Substitutions in a minibinder against an actinomycete cysteine hydrolase

A tryptophan, with its broad aromatic ring, follows a pair of glycines in a loop of the target, a cysteine hydrolase from Actinomycetes. The binder is a helical protein of 90 residues. All structures and binding effects described here come from computation, and none is measured.

Target sequence: MGNNPRVEEPYDLGPDHTVLLGVDLQQGFSDGGWEHTPDAPAAVANFRAAAAAWRAAGGRVVLCREIYYPEDYPGPDGQPIPEVVAHHPLMSGRDNAEFYPDLVGADDVVMRKTGFSAVADGNLIEILTDNGWDTVVMGGLTTPICVGTTSDALSMAGIKVVILEDACASQSFEGFSAQDAHEFALARFRYLFGQTMTTSQFVAQTDAGAEMRSRVLGPAV

Starting binder sequence: MSEAFDRFDDEEKDLLMSFAAYLLRRAGAFRRLTGEEISEFLDELFEIVAAMSPEDREEILSLLAAAGRDSTAFEEAARLYERHRREARR

This is the structural model for those sequences.
Amino acid sequence: MGNNPRVEEPYDLGPDHTVLLGVDLQQGFSDGGWEHTPDAPAAVANFRAAAAAWRAAGGRVVLCREIYYPEDYPGPDGQPIPEVVAHHPLMSGRDNAEFYPDLVGADDVVMRKTGFSAVADGNLIEILTDNGWDTVVMGGLTTPICVGTTSDALSMAGIKVVILEDACASQSFEGFSAQDAHEFALARFRYLFGQTMTTSQFVAQTDAGAEMRSRVLGPAV
Amino acid sequence: MSEAFDRFDDEEKDLLMSFAAYLLRRAGAFRRLTGEEISEFLDELFEIVAAMSPEDREEILSLLAAAGRDSTAFEEAARLYERHRREARR
Repeated sequence: MGNNPRVEEPYDLGPDHTVLLGVDLQQGFSDGGWEHTPDAPAAVANFRAAAAAWRAAGGRVVLCREIYYPEDYPGPDGQPIPEVVAHHPLMSGRDNAEFYPDLVGADDVVMRKTGFSAVADGNLIEILTDNGWDTVVMGGLTTPICVGTTSDALSMAGIKVVILEDACASQSFEGFSAQDAHEFALARFRYLFGQTMTTSQFVAQTDAGAEMRSRVLGPAV
Repeated sequence: MSEAFDRFDDEEKDLLMSFAAYLLRRAGAFRRLTGEEISEFLDELFEIVAAMSPEDREEILSLLAAAGRDSTAFEEAARLYERHRREARR
């Protein structure tokens, strides 16, 4: 019957077992861009703020992007199809495929995906397992598509997921406005799989957690 | 790639390749198609658009140019394309 899992308590977001994931924060998903995403500027700004606070608290960041290379499109003779290499919107080297500026931190993990889901179309589960991460806080583009398919797959794999609701944005499609598509994707996720919060709530919790650890350890003597 | 591809300028090629990417990505077809099947898909797409009336060709290219501002434009372009694709398969 599609019943949601019971989620009664806020998840523990300690940086020793939690990772912050940015999904497809790429210039092709923009206001007026290749994939028109009117609220992408605000979502990206919020993700940057979340990532800055998270890194300062000792947290790790994973950034995935959808990107293609010439060898992904072999023609009948096994050589890259020249027209695809020259014109594919997410081909390596095109601005659309590049991350937004000032997003990638020095110690961040950058991963590739070749479809919607960083799980089904990328190696996200292996990255999580290798690092002992059982909890993911995420933002990205777009809320119902690459964010939604990734959050679904993570949740079904038993990973605890929190979506930063204002660090995601959607396109319009199928008669739904961008805002309606975004809100429905978040509502569906809360109903079925996990939790959401605002970027401000995440930053506040992240800062409070770091302050508490500093008090417990005390000044170095 | 067919001679139809060469009938378009670079801006039109970019628009039509973005449209092809939209169609393939939305359907999840990238993971299921061989390079040969992708090449055949692209040949068909360019042939169909090239064979449209000047009016319909201008309409679909205008829709694709608007898609950066209005993602429902891809859906409209897809409907126009599929109508011509069905007619061409007769």

In the starting model, binder helix 2 runs past target Val84, His87 and Pro89, with binder Asp14 and Arg25 forming salt bridges to target Arg94 and Glu66, respectively. Binder Ser71 and Glu75 meet the target loop from Gln171 to Glu174. Each mutant is built on the current lead, the best design so far, and compared with it.

Mutant 1. Ser39→Leu and Ser71→Gly together increase predicted affinity. In binder helix 3, Ser39 only grazes target Pro76 and Ile81, whereas the larger, nonpolar leucine packs against them. Loop residue 71 gives up its packing on target Gln171 but keeps a backbone hydrogen bond with target Ser172. Binder Ser18 and Ala21 also engage target Trp34, and binder Arg25 gains a salt bridge to target Glu35, while binder Asp10 leaves target His87. Neither substitution is tested alone, so the credit cannot be divided. Both are carried forward.

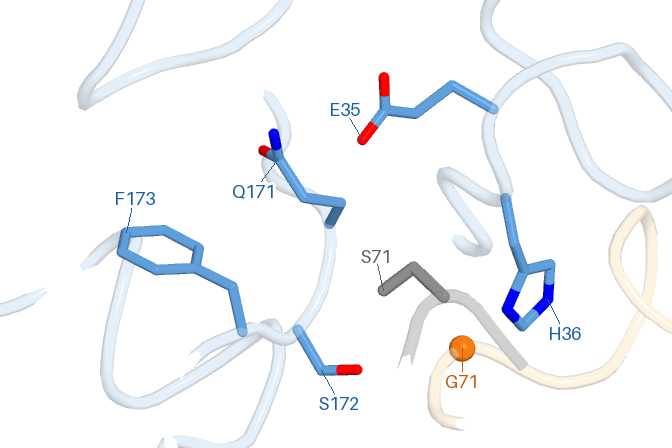
Ser71→Gly near target His36, Gln171 and Ser172, with the old side chain in gray, the new one in orange and target residues in blue. The close-ups each come from a single predicted structure, whose polar contacts are dashed; a bond that most other predictions lack is treated as absent in the text.

Mutant 2. Arg25→Ala is predicted to be deleterious. From binder helix 2, the arginine lies against target Phe29, Trp34, Glu66 and Phe116 and pairs its charge with Glu35 and Glu66. Alanine retains only the Trp34 contact, and the binder shifts on the target. Contacts gained elsewhere apparently cannot replace a long, positive side chain in this aromatic and acidic site.

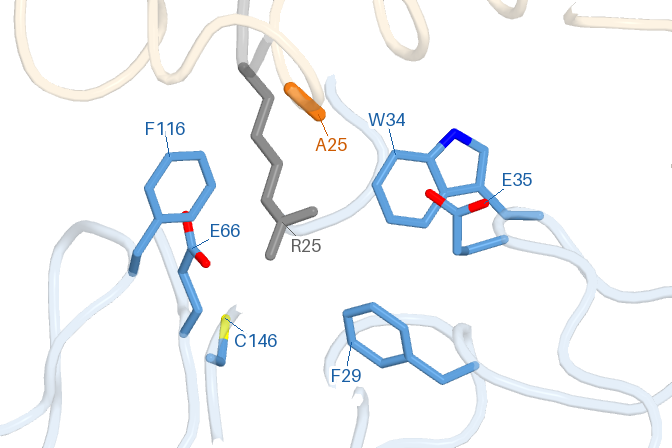
Arg25→Ala among target Phe29, Trp34, Glu35, Glu66 and Phe116.

Mutant 3. With Arg69→Gly, predicted affinity decreases sharply. This binder loop position only brushes target His36 before and after, so its own contacts do not explain the result. Farther away, binder Phe5 loses target Glu83, and binder Lys13 and Asp14 lose contacts with target His87. Another glycine beside Gly68 may make the loop too flexible to seat the binder well.

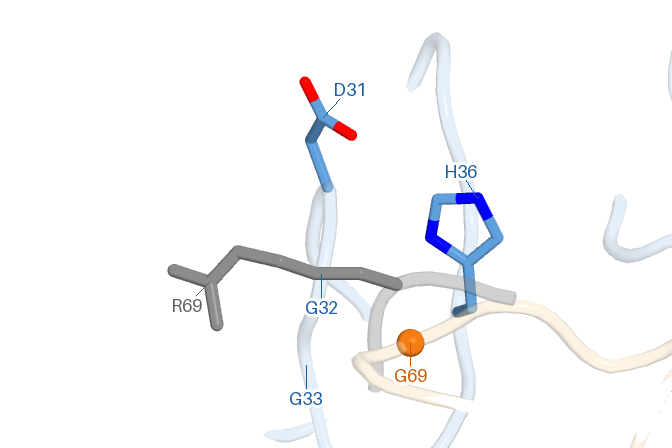
Arg69→Gly beside target Asp31, Gly32, Gly33 and His36.

Mutant 4. Phe30→Val brings a large increase in predicted affinity. The phenylalanine, in the loop after binder helix 2, packs against target Tyr68, while valine has no persistent target contact. However, binder Ala21 now reaches target His88 and binder Ala29 reaches target Phe116, although a salt bridge from binder Arg26 to target Glu174 disappears. Removing the bulky ring may let helix 2 settle more snugly. This mutant becomes the current lead.

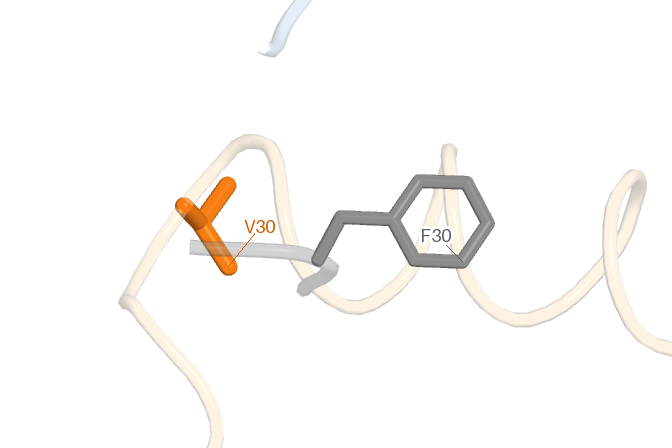
Phe30→Val, with the old binder laid onto the new pose and no target residue near enough to draw.

Mutant 5. Arg69→Gln is predicted to be neutral. Glutamine lightly touches target Gly32 and His36, much as arginine skims His36. The positive charge therefore seems dispensable, and the penalty for glycine more likely reflects backbone flexibility. The current lead keeps Arg69.

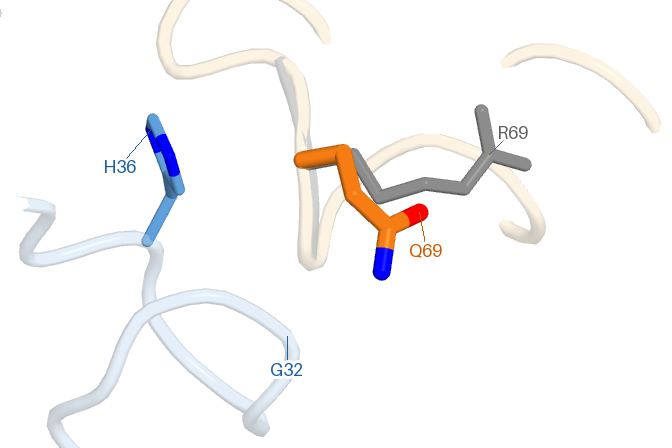
Arg69→Gln next to target Gly32 and His36.

Mutant 6. Combining Arg25→Lys with Ala67→Glu is predicted to be strongly deleterious. Lysine preserves the packing on target Phe116 and the salt bridge to target Glu66, but loses target Trp34 and Glu35. At the end of binder helix 4, Glu67 presses against target Gly32, and the backbone hydrogen bond between Gly32 and binder Gly68 is lost. Binder Ala21 also leaves Trp34. Lysine may lack the breadth of arginine's flat guanidinium group, or glutamate may crowd the target loop; this pair cannot separate the explanations.

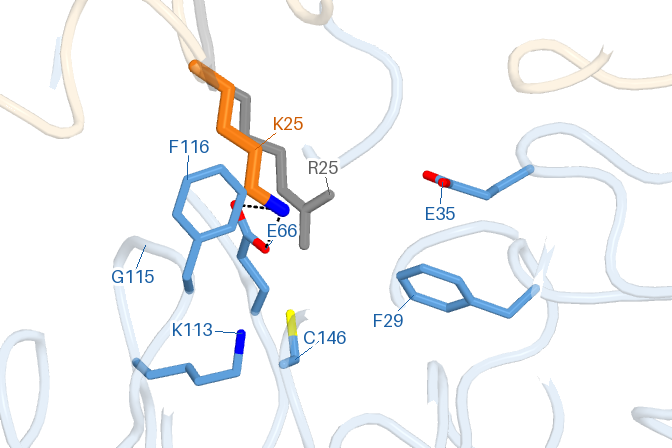
Arg25→Lys facing target Glu35, Glu66, Lys113 and Phe116.

Mutant 7. Predicted affinity decreases greatly with Phe74→Leu. The phenylalanine in binder helix 5 packs against target Trp34, and leucine makes no lasting contact in its place. Binder Ser18, Ala21 and Arg25 lose their Trp34 contacts too. The aromatic ring probably helps hold the tryptophan against helix 2, a role for which a smaller hydrophobic side chain seems insufficient.

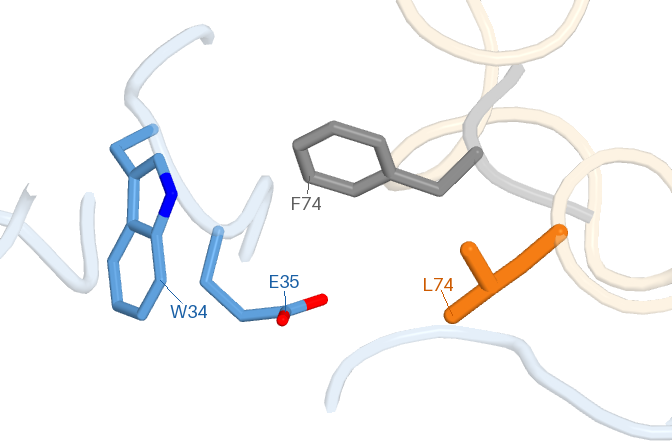
Phe74→Leu near target Trp34 and Glu35.

Mutant 8. Arg25→Gln causes a large decrease in predicted affinity. Shorter and uncharged, glutamine forms no salt bridges and only just reaches target Trp34, Glu66 and Phe116. Binder Ser18 and Ala21 again lose their hold on Trp34. Polarity alone does not appear to meet the needs of this site.

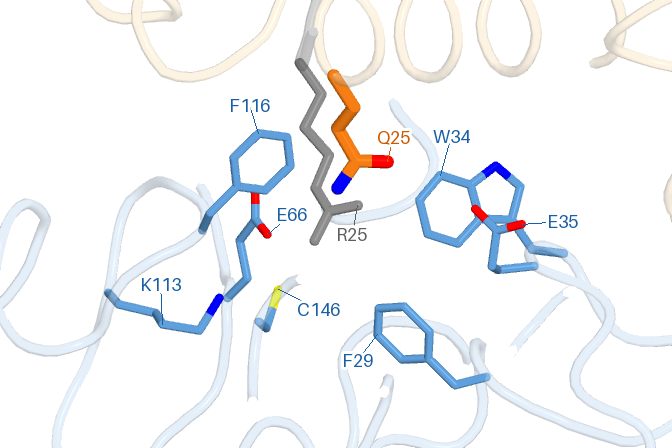
Arg25→Gln among target Trp34, Glu35, Glu66 and Phe116.

Mutant 9. Ala21→Val is predicted to be beneficial. Both side chains project from binder helix 2 toward target Trp34, His88 and Pro89, so the partners are unchanged. Valine's extra methyl groups plausibly fill the space between these rings better, outweighing the loss of packing between binder Met17 and target Glu83. Val21 joins the current lead.

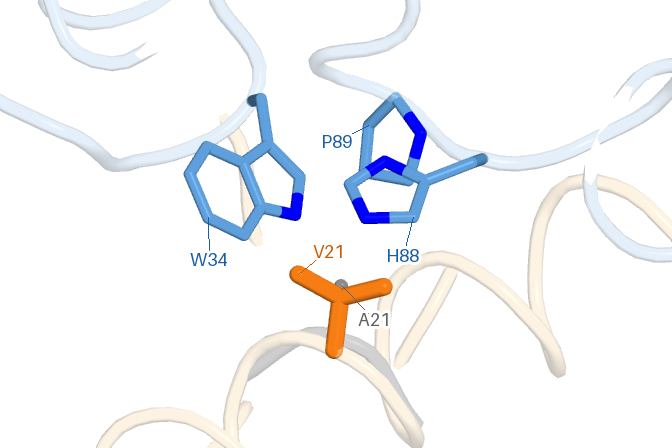
Ala21→Val beside target Trp34, His88 and Pro89.

Mutant 10. Arg25→Ala, now in the Val21 and Val30 background, decreases predicted affinity steeply. Alanine touches only target Phe116, giving up Trp34 and the salt bridges to Glu35 and Glu66. Binder Ser18 and Val21 also disengage from Trp34, and binder Ala29 from Phe116. The arginine seems to support the neighboring contacts of helix 2 as well as making its own.

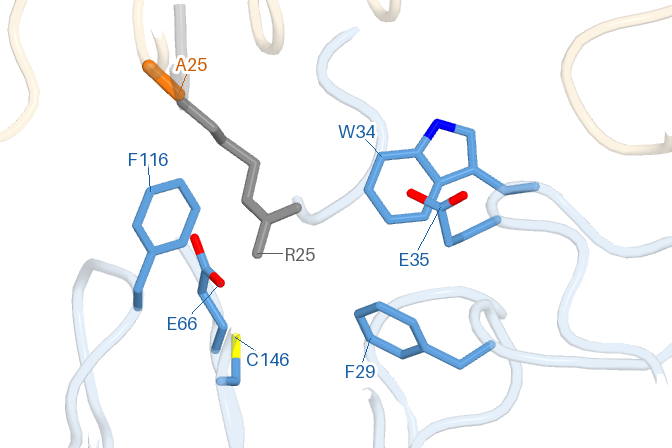
Arg25→Ala near target Trp34, Glu35, Glu66 and Phe116.

Mutant 11. Phe19→Leu is predicted to be deleterious. Neither side chain at this helix 2 position stays in contact with the target, but adjacent Ser18 loses its backbone hydrogen bond with target Trp34. Phe19 may brace the helix through packing within the binder.

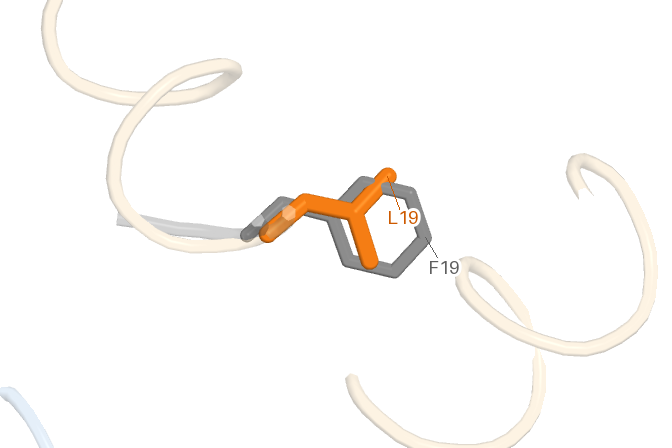
Phe19→Leu, with no target residue close enough to show.

Mutant 12. For His84→Ala, predicted affinity decreases. This position in binder helix 5 has no regular target partner with either residue, and the interface contacts offer no explanation. An effect on the binder's own fold is possible.

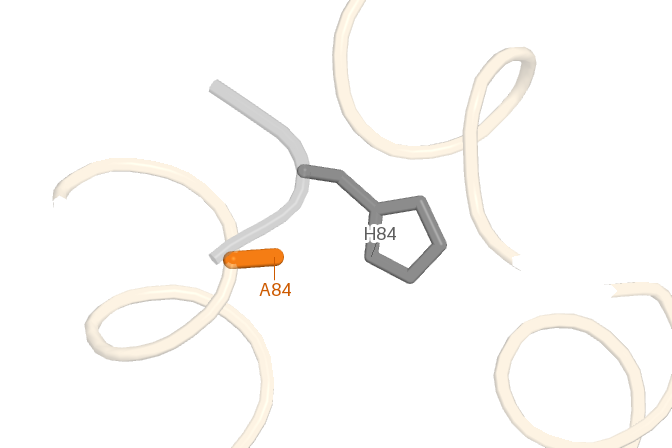
His84→Ala, with no target residue within drawing range.

Mutant 13. Asp70→Ser leaves predicted affinity essentially unchanged. Both small, polar side chains make only glancing contact with target His36 from their binder loop, suggesting that the negative charge contributes little. Asp70 is retained.

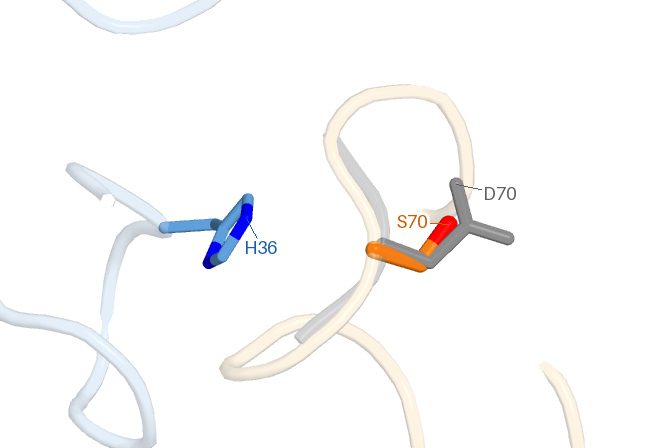
Asp70→Ser beside target His36.

Mutant 14. Asp14→Leu decreases predicted affinity. Early in binder helix 2, aspartate hydrogen-bonds to target His87 and forms a salt bridge with target Arg94. Leucine can only pack on His87, and binder Asp6 now lies close to the similarly charged target Glu83. Nonpolar contact appears to be a poor exchange for a carboxylate with well-matched partners.

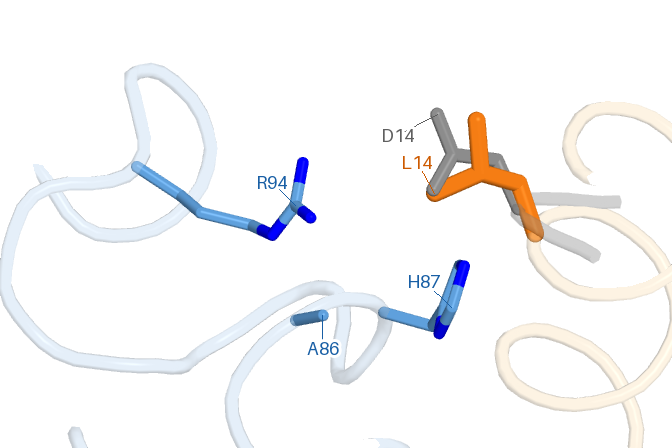
Asp14→Leu near target Ala86, His87 and Arg94.

Mutant 15. Leu42→Met is predicted to be deleterious. In binder helix 3, methionine packs on target Val84, which leucine scarcely reaches, and binder Arg69 and Glu75 add packing on target His36 and Glu174, respectively. However, binder Val21 and Arg25 come away from target Trp34, and the hydrogen bond from binder Ser18 to Trp34 no longer uses the backbone. The longer side chain may displace the binder enough to trade valuable contacts for lesser ones.

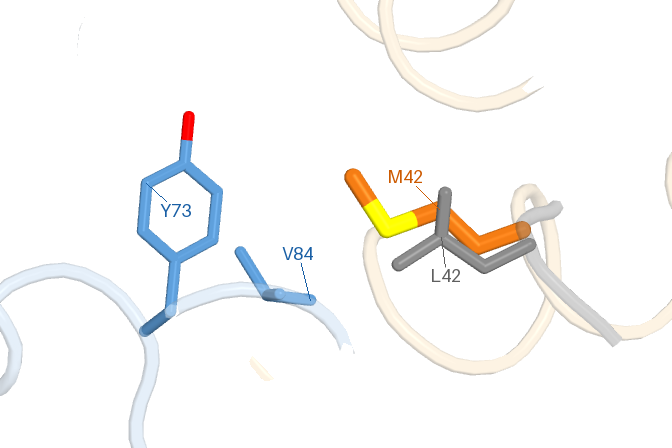
Leu42→Met near target Tyr73 and Val84.

The best design overall is mutant 9, which carries Ala21→Val, Phe30→Val, Ser39→Leu and Ser71→Gly. Its predicted affinity is far higher than that of the starting binder, and its interface is modelled with confidence.

Final binder sequence: MSEAFDRFDDEEKDLLMSFAVYLLRRAGAVRRLTGEEILEFLDELFEIVAAMSPEDREEILSLLAAAGRDGTAFEEAARLYERHRREARR

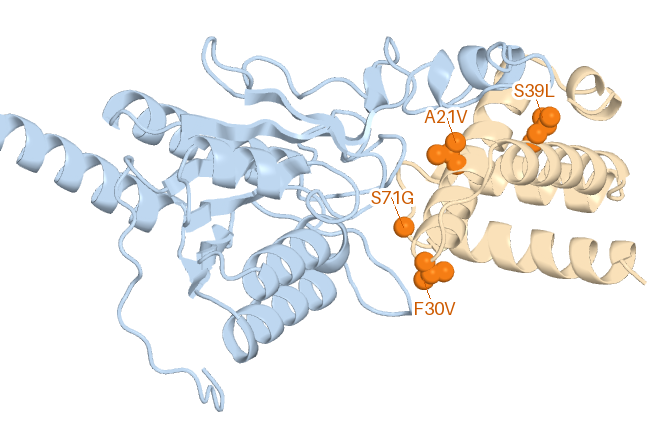
The whole final complex, with the target in pale blue, the binder in pale orange and the side chains that differ from the start as orange spheres.

The predictions favor a binder that encloses target Trp34 with an aromatic ring at position 74, a compact branched side chain at 21 and a backbone hydrogen bond involving Ser18. They favor arginine at 25, which has the reach and charge to lie against target Trp34 and Phe116 while pairing with Glu35 and Glu66. Toward the other end of helix 2, a carboxylate at 14 suits target His87 and Arg94. Leu39 against target Pro76 and Ile81 is favored together with Gly71, though their separate contributions are unknown.

The models also prefer valine to phenylalanine at binder position 30, and favor keeping binder Phe19 and His84 despite their lack of steady target contacts. Positions 69 and 70 tolerate the polar replacements tried. The changes to avoid are glycine at 69, shorter or uncharged residues at 25, leucine at 14 or 74, and added packing, such as that of Met42, that comes at the expense of target Trp34.